Student: Here is the target, a CBM-cenC domain-containing protein from Pseudomonas: MTNLIRNGEFYEGEKDWSVSDSEHVKFNKDDCKITSPGYISQDVTIEPGVEYALAARMKTAPGFTACVELTFHPSDEVLALRLENASNWQVLTDWILAPPGTTRATVLLQTEGAVGAAASQFGSLNLQSLENRKPKNILVRIVAWWRSHFGV

And here is the starting minibinder: VDYERLARRAGFEGAKVRPSFSRSDGGRHVRFTVPPDFPEFQALKRRFGLPAAQMAVARRFRELFREEKARQ

Predicted starting complex, target first:
């Protein structure tokens, strides 16, 4: 299982990330702090017709939206993780089937809201294929373990 | 689809669930916001690490969403 987002944990500072500017983007030990209108991005290789899961740790300030966008090319279809008014870390997840003809995608992190000093923070960016090519996929085993631990 | 029921079945009662749309997927799916202090998420994180826990959550919710859609 391989995270397609390079340096998604931010352990290597800004490595592999395109950065809008140094004034609005700060890299910390294991997260990235972004003040509007700053952003960071990277391109990743995507296979058409494959399902992908996107996840991130996110937090922001009242009146602002933390946003992680995955834009597929050439279709320009977007999957977004958006968080409002959450001052404590949250885990956001979603999934999508990559559109026909897709060859790559852009991951973009930014803060939306009124111009100001307020920032969002982003950590643990994770993008992975959900395809189960083998019966003993580790994620399948993790989910099976999870199912056995609550009586639903 | 009852998104609150999906959250409860996944063990994340109180998680925020928002629909999202995809033309390529032919329909609605769901974005989940999971507080990291939920005991089930902490158990996953302790046992498998944060990256695997994140992906397991995504896979489990997709699984439950598809089951719920199939009932309808």
């Amino acid at each position: 299982m391989t995270n397609l987002i390079r340096n998604g944990e931010f352990y290597e500072g800004e490595k592999d990330w395109s950065v809008s500017d140094s004034e609005h983007v700060k890299f910390n030990k294991d997260d990235c702090k972004i003040t509007s209108p700053g952003y960071i991005s990277q391109d990743v290789t995507i296979e058409p017709g494959v399902e992908y899961a996107l996840a991130a740790r996110m937090k922001t300030a009242p009146g602002f939206t933390a946003c992680v966008e995955l834009t597929f090319h050439p279709s320009d279809e977007v999957l977004a993780l958006r968080l409002e008014n959450a001052s404590n870390w949250q885990v956001l997840t979603d999934w999508i089937l990559a559109p026909p003809g897709t060859t790559r995608a852009t991951v973009l992190l930014q803060t939306e809201g009124a111009v100001g000093a307020a920032a969002s923070q982003f950590g643990s960016l994770n993008l992975q294929s959900l395809e189960n090519r083998k019966p003993k996929n580790i994620l399948v085993r993790i989910v099976a373990w999870w199912r056995s631990h609550f009586g639903v | 689809v009852d998104y609150e029921r999906l959250a409860r079945r996944a063990g994340f009662e109180g998680a925020k669930v928002r629909p999202s749309f995809s033309r390529s997927d032919g329909g609605r799916h769901v974005r989940f916001t999971v507080p990291p202090d939920f005991p089930e998420f902490q158990a996953l994180k302790r046992r498998f690490g944060l990256p695997a826990a994140q992906m397991a959550v995504a896979r489990r919710f997709r699984e439950l969403f598809r089951e719920e859609k199939a009932r309808q």

Where do they meet?

Tutor: The binder's second strand pairs with the target strand carrying Val91 and Thr93, while its second and third helices meet a target helix bearing Ile142, Trp145 and Trp146. All structures and outcomes here are predicted, not measured. Each mutant is compared with the parent, the best design so far.

Student: What about changing the binder's arginine 31 to histidine, phenylalanine 48 to tyrosine and leucine 50 to glutamine?

Tutor: On the target, Arg31 touches Leu81 and Asp94, Phe48 touches Ile142 and Trp145, and Leu50 touches Arg57 and Ser124. The mutant ranks about level, so the parent stays. Tyr48 keeps both partners, suggesting either ring fits.

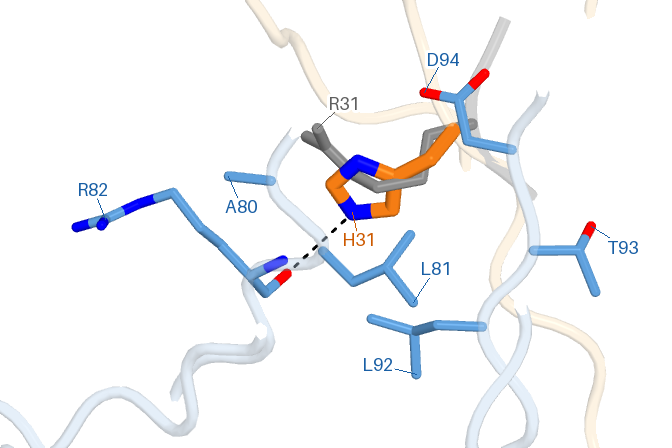
Arginine 31 to histidine near target Leu81 and Asp94, with the old side chain gray, the new orange and target residues blue. The close-ups each come from a single predicted structure, whose polar contacts are dashed; some don't hold up in repeat predictions, and the text doesn't count them.

Student: Arginine 9 to proline, serine 22 to methionine and arginine 60 to glutamate?

Tutor: Arg9 grazes target Val152, Ser22 hydrogen-bonds to target Glu77, and Arg60 lies against target Val143, Trp146 and Arg147. Predicted affinity decreases sharply. No reliable placement emerges; proline may disrupt the first helix, and methionine lacks serine's hydroxyl.

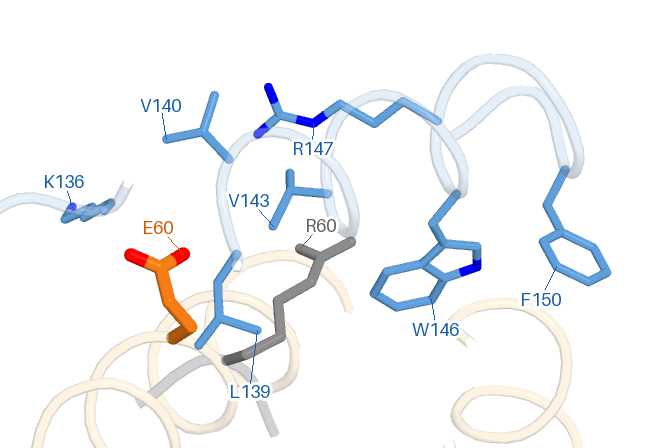
Arginine 60 to glutamate near target Val143, Trp146 and Arg147.

Student: Phenylalanine 12 to lysine with arginine 60 to proline?

Tutor: Both original residues touch target Trp146. This mutant ranks far lower. Its position is uncertain, but it loses an aromatic partner for that tryptophan, and proline probably distorts the third helix.

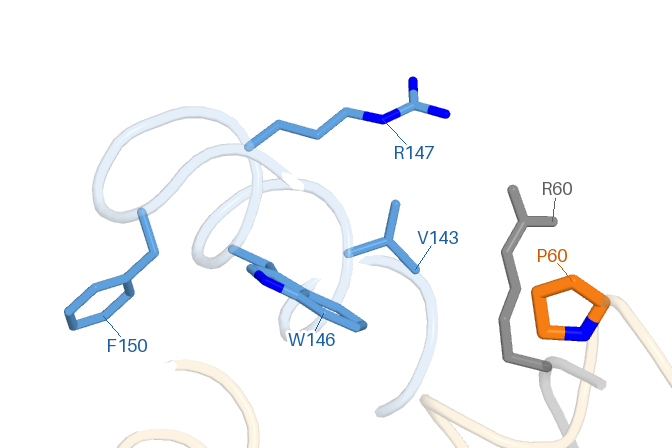
Arginine 60 to proline near target Trp146.

Student: Phenylalanine 48 to methionine and alanine 56 to serine?

Tutor: From neighboring helices, both rest on target Ile142. The modelled interface deteriorates. Neither replacement holds a lasting contact, and binder Leu44 loses target Trp145 and Trp146. A flexible chain and a hydroxyl may fit this hydrophobic patch poorly.

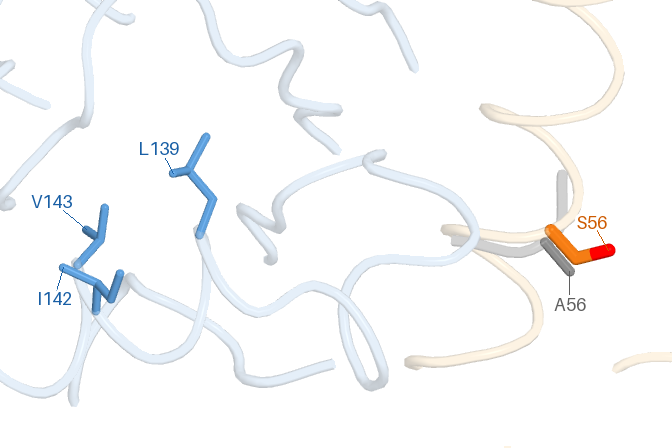
Alanine 56 to serine near target Ile142.

Student: Arginine 23 to aspartate and methionine 55 to arginine?

Tutor: Arg23's backbone bonds to target Glu77, while Met55 nestles among target residues including Ala53, Ala55 and Leu139. Predicted affinity decreases greatly. The complex is poorly defined, though burying a charge in methionine's place is a plausible cause.

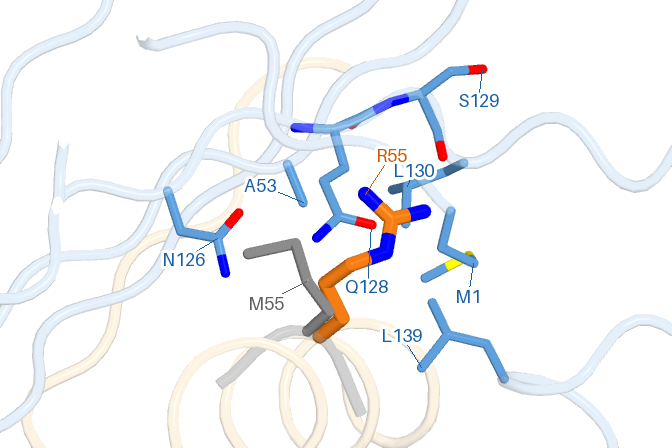
Methionine 55 to arginine, overlaid on the parent's pose near target Ala53 and Leu139.

Student: Phenylalanine 41 to glutamine with arginine 60 to valine?

Tutor: Phe41 covers target Val91, and Arg60 lines the target helix. The mutant ranks lower, without a dependable pose. Glutamine is more polar and valine shorter, so either could cost packing.

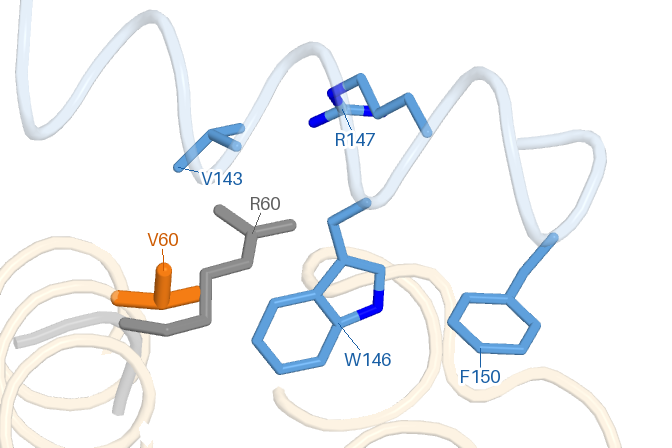
Arginine 60 to valine near target Val143 and Trp146.

Student: Valine 34 to arginine and alanine 52 to arginine?

Tutor: Val34 pairs backbones with target Val91; Ala52 brushes target Leu139 and Ile142. Predicted affinity decreases. The new contacts are uncertain, but bulky, charged arginine may be awkward beside those nonpolar residues.

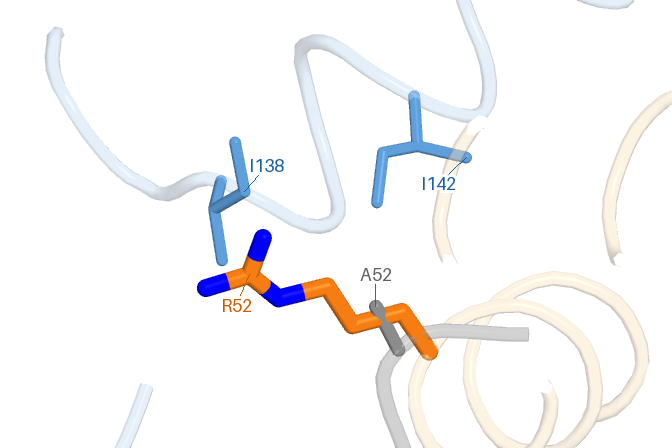
Alanine 52 to arginine near target Ile138 and Ile142.

Student: Leucine 44 to valine and phenylalanine 48 to valine?

Tutor: Together these second-helix residues cover target Ile142, Trp145 and Trp146. The modelled interface deteriorates. Both valines miss Trp145, probably because they are too short.

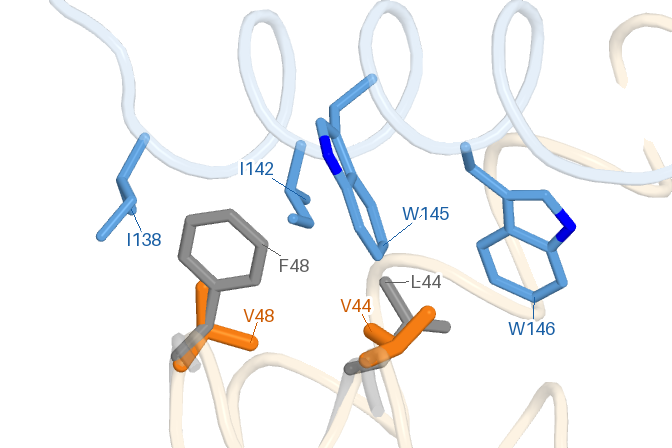
Leucine 44 and phenylalanine 48 to valine near target Ile142, Trp145 and Trp146.

Student: Serine 22 to isoleucine and arginine 62 to valine?

Tutor: Ser22 bonds to target Glu77; Arg62 forms a salt bridge with target Glu51 and leans on Trp95 and Leu130. The mutant ranks far lower. It cannot be placed confidently, perhaps because neither new side chain can bond to a glutamate.

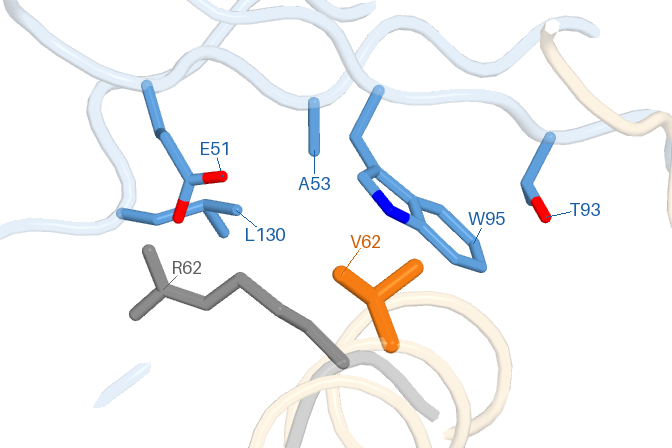
Arginine 62 to valine near target Glu51, Trp95 and Leu130.

Student: Arginine 28 to aspartate and proline 36 to glutamate?

Tutor: Arg28 has no consistent partner; Pro36, in the loop after the second strand, touches target Trp89 and Gln90. Predicted affinity increases greatly, making this the parent. Glu36 forms a salt bridge with target Arg57 and a backbone hydrogen bond with Trp89. Unlike proline, it has a backbone NH, which may extend the strand pairing. Asp28 only skims target Trp95, but its contribution cannot be separated.

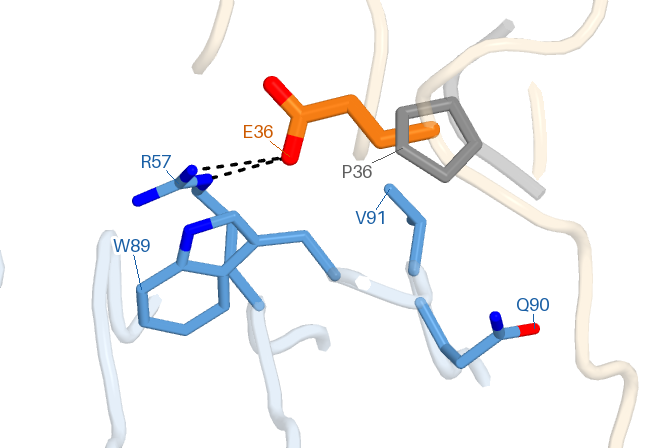
Proline 36 to glutamate near target Arg57 and Trp89.

Student: Arginine 23 to phenylalanine, arginine 47 to aspartate and phenylalanine 65 to tyrosine?

Tutor: They contact target Glu77, Trp145 and Trp95, respectively. Predicted affinity is essentially unchanged, and the parent stays. Each replacement keeps its partner, Phe23 through the backbone, which may explain the tolerance.

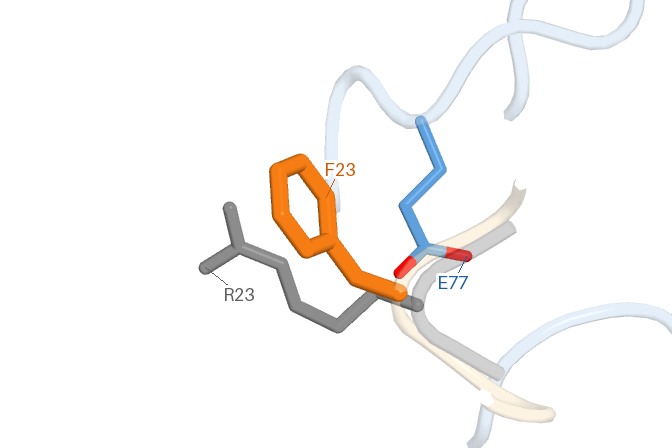
Arginine 23 to phenylalanine near target Glu77.

Student: Glutamate 36 to asparagine and phenylalanine 65 to asparagine?

Tutor: Glu36 pairs with target Arg57, and Phe65 rests on target Trp95. The modelled interface deteriorates markedly. Asn36 keeps the backbone bond but loses the salt bridge, while Asn65 still touches Trp95 with a smaller, polar surface. Either loss could matter.

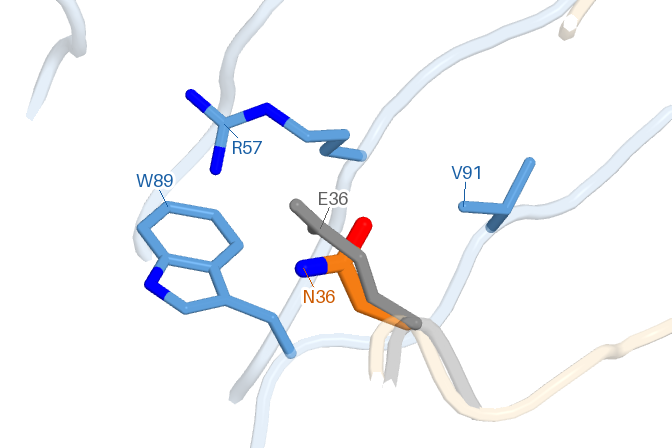
Glutamate 36 to asparagine near target Arg57 and Trp89.

Student: Arginine 9, valine 34 and proline 51, each to tyrosine?

Tutor: Arg9 touches target Val152; the other two make backbone bonds to target Val91 and Asn126. The ranking holds about steady, leaving the parent in place. Both bonds survive, and Tyr51 adds hydrogen bonds to target Asn3 and Glu9, so extra contacts need not raise predicted affinity.

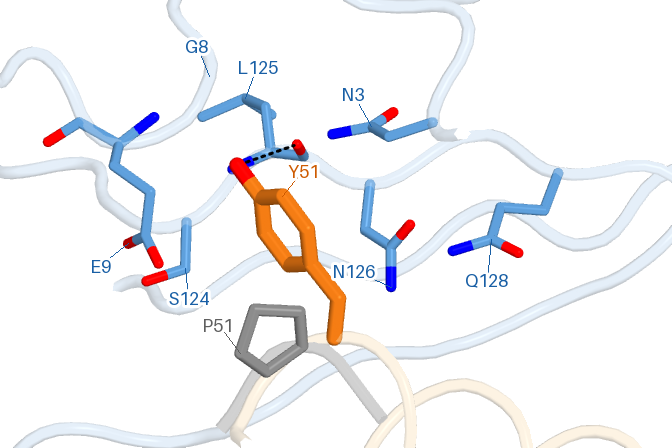
Proline 51 to tyrosine near target Asn3, Glu9 and Asn126.

Student: Phenylalanine 32 to valine, threonine 33 to glutamine and alanine 43 to leucine?

Tutor: On the target, Phe32 pairs with Thr93's backbone and touches Trp95, Thr33 meets Gln90 and Leu92, and Ala43 meets Phe150. The modelled interface improves greatly, and this becomes the parent. Val32 keeps the pairing, Gln33 hydrogen-bonds to Gln90, and binder Phe12 and Leu44 join Leu43 around Phe150. Valine's preference for strands, the added bond and fuller packing may all contribute.

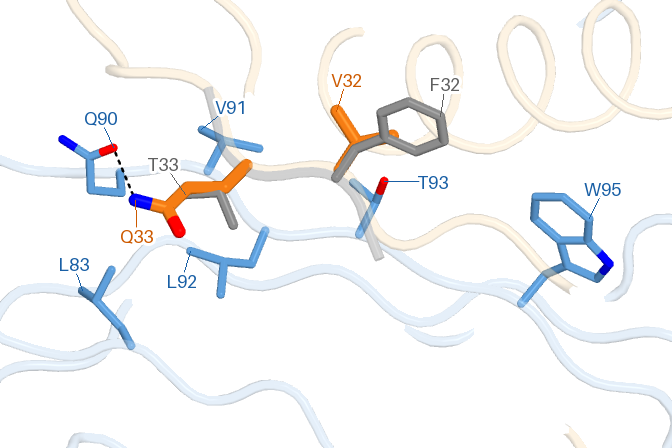
Threonine 33 to glutamine and phenylalanine 32 to valine near target Gln90, Thr93 and Trp95.

Student: Valine 32 to methionine, methionine 55 to glutamine and arginine 59 to phenylalanine?

Tutor: Val32 pairs with target Thr93, Met55 fits against target Ala53 and Ala55, and Arg59 spans target Leu130, Leu139 and Val143. This mutant ranks far lower. The pairing persists, but Gln55 trades packing on the alanines for hydrogen bonds, and Phe59 loses Leu130. Binder position 55 may need a nonpolar side chain, though no mutant isolates it.

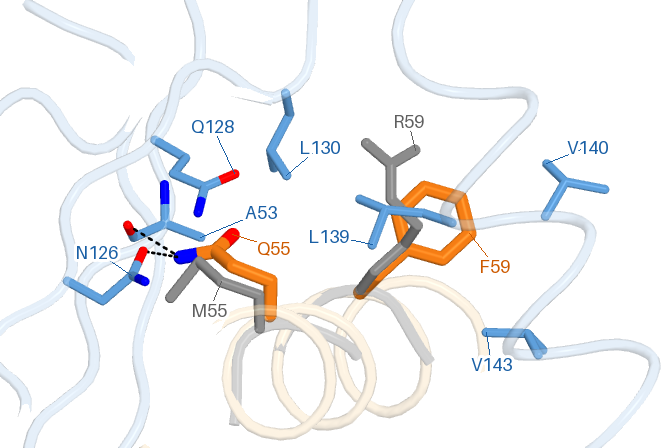
Methionine 55 to glutamine and arginine 59 to phenylalanine near target Ala53, Leu130 and Leu139.

Student: Proline 35 to leucine and phenylalanine 61 to leucine?

Tutor: Pro35 sits against target Gln90, and Phe61 against target Trp146. Predicted affinity decreases steeply. Leu35 makes only glancing contact and Leu61 nothing stable. Proline's rigidity, the ring's reach or both may be missed.

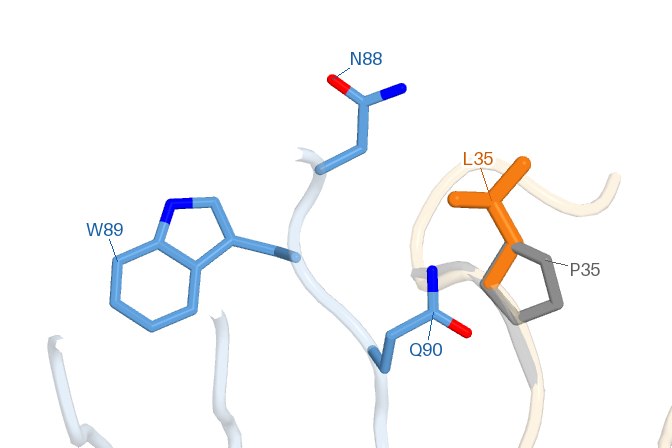
Proline 35 to leucine near target Asn88, Trp89 and Gln90.

Student: Alanine 10 to tyrosine and proline 35 to asparagine?

Tutor: Ala10's backbone hydrogen-bonds to target Trp146, while Pro35 meets target Gln90. The modelled interface deteriorates severely. Tyr10 replaces that bond with packing, Asn35 bonds to target Asn88, and binder Leu44 loses target Phe150. Proline may again be shaping the strand's end, although tyrosine's bulk could also hurt.

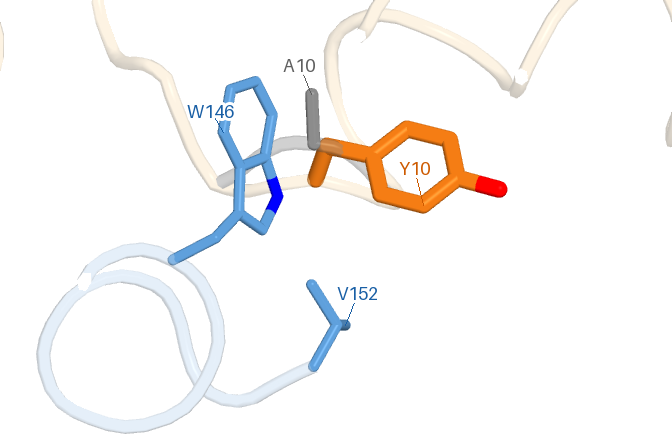
Alanine 10 to tyrosine near target Trp146 and Val152.

Student: Which design ranks highest overall?

Tutor: The one carrying Asp28, Val32, Gln33, Glu36 and Leu43, which ranks far above the start and has a confidently predicted interface: VDYERLARRAGFEGAKVRPSFSRSDGGDHVRVQVPEDFPEFQLLKRRFGLPAAQMAVARRFRELFREEKARQ

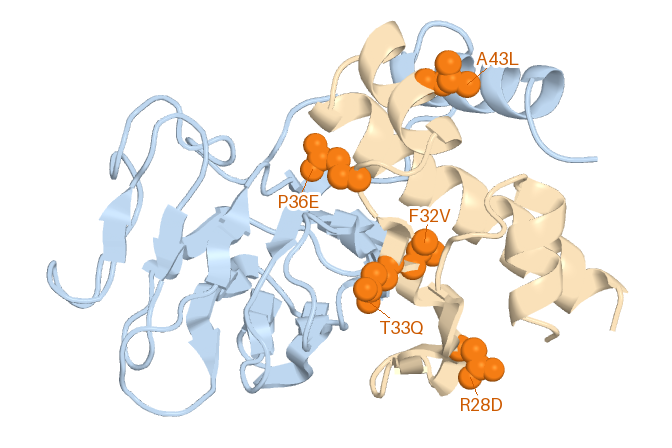
The final complex, with the target pale blue, the binder pale orange and side chains that differ from the start as orange spheres.

Student: So what does this target want from a binder?

Tutor: The mutations come in groups, so individual preferences are inferences. The predictions favor a binder strand paired with target Val91 and Thr93, carrying Val32, Gln33 and a rigid Pro35, then an acidic residue at 36 facing target Arg57.

Around the target helix and nearby Phe150, they favor ample hydrophobic side chains at binder positions 12, 43, 44, 48 and 61, with methionine at 55 and alanine at 52 and 56. Binder Ser22 and Arg62 suit target Glu77 and Glu51, and the long binder Arg59 and Arg60 supply packing.

They disfavor new prolines within helices, shorter side chains against the target's Trp145 and Trp146 at binder positions 44, 48 and 61, and polar or charged replacements for binder Met55.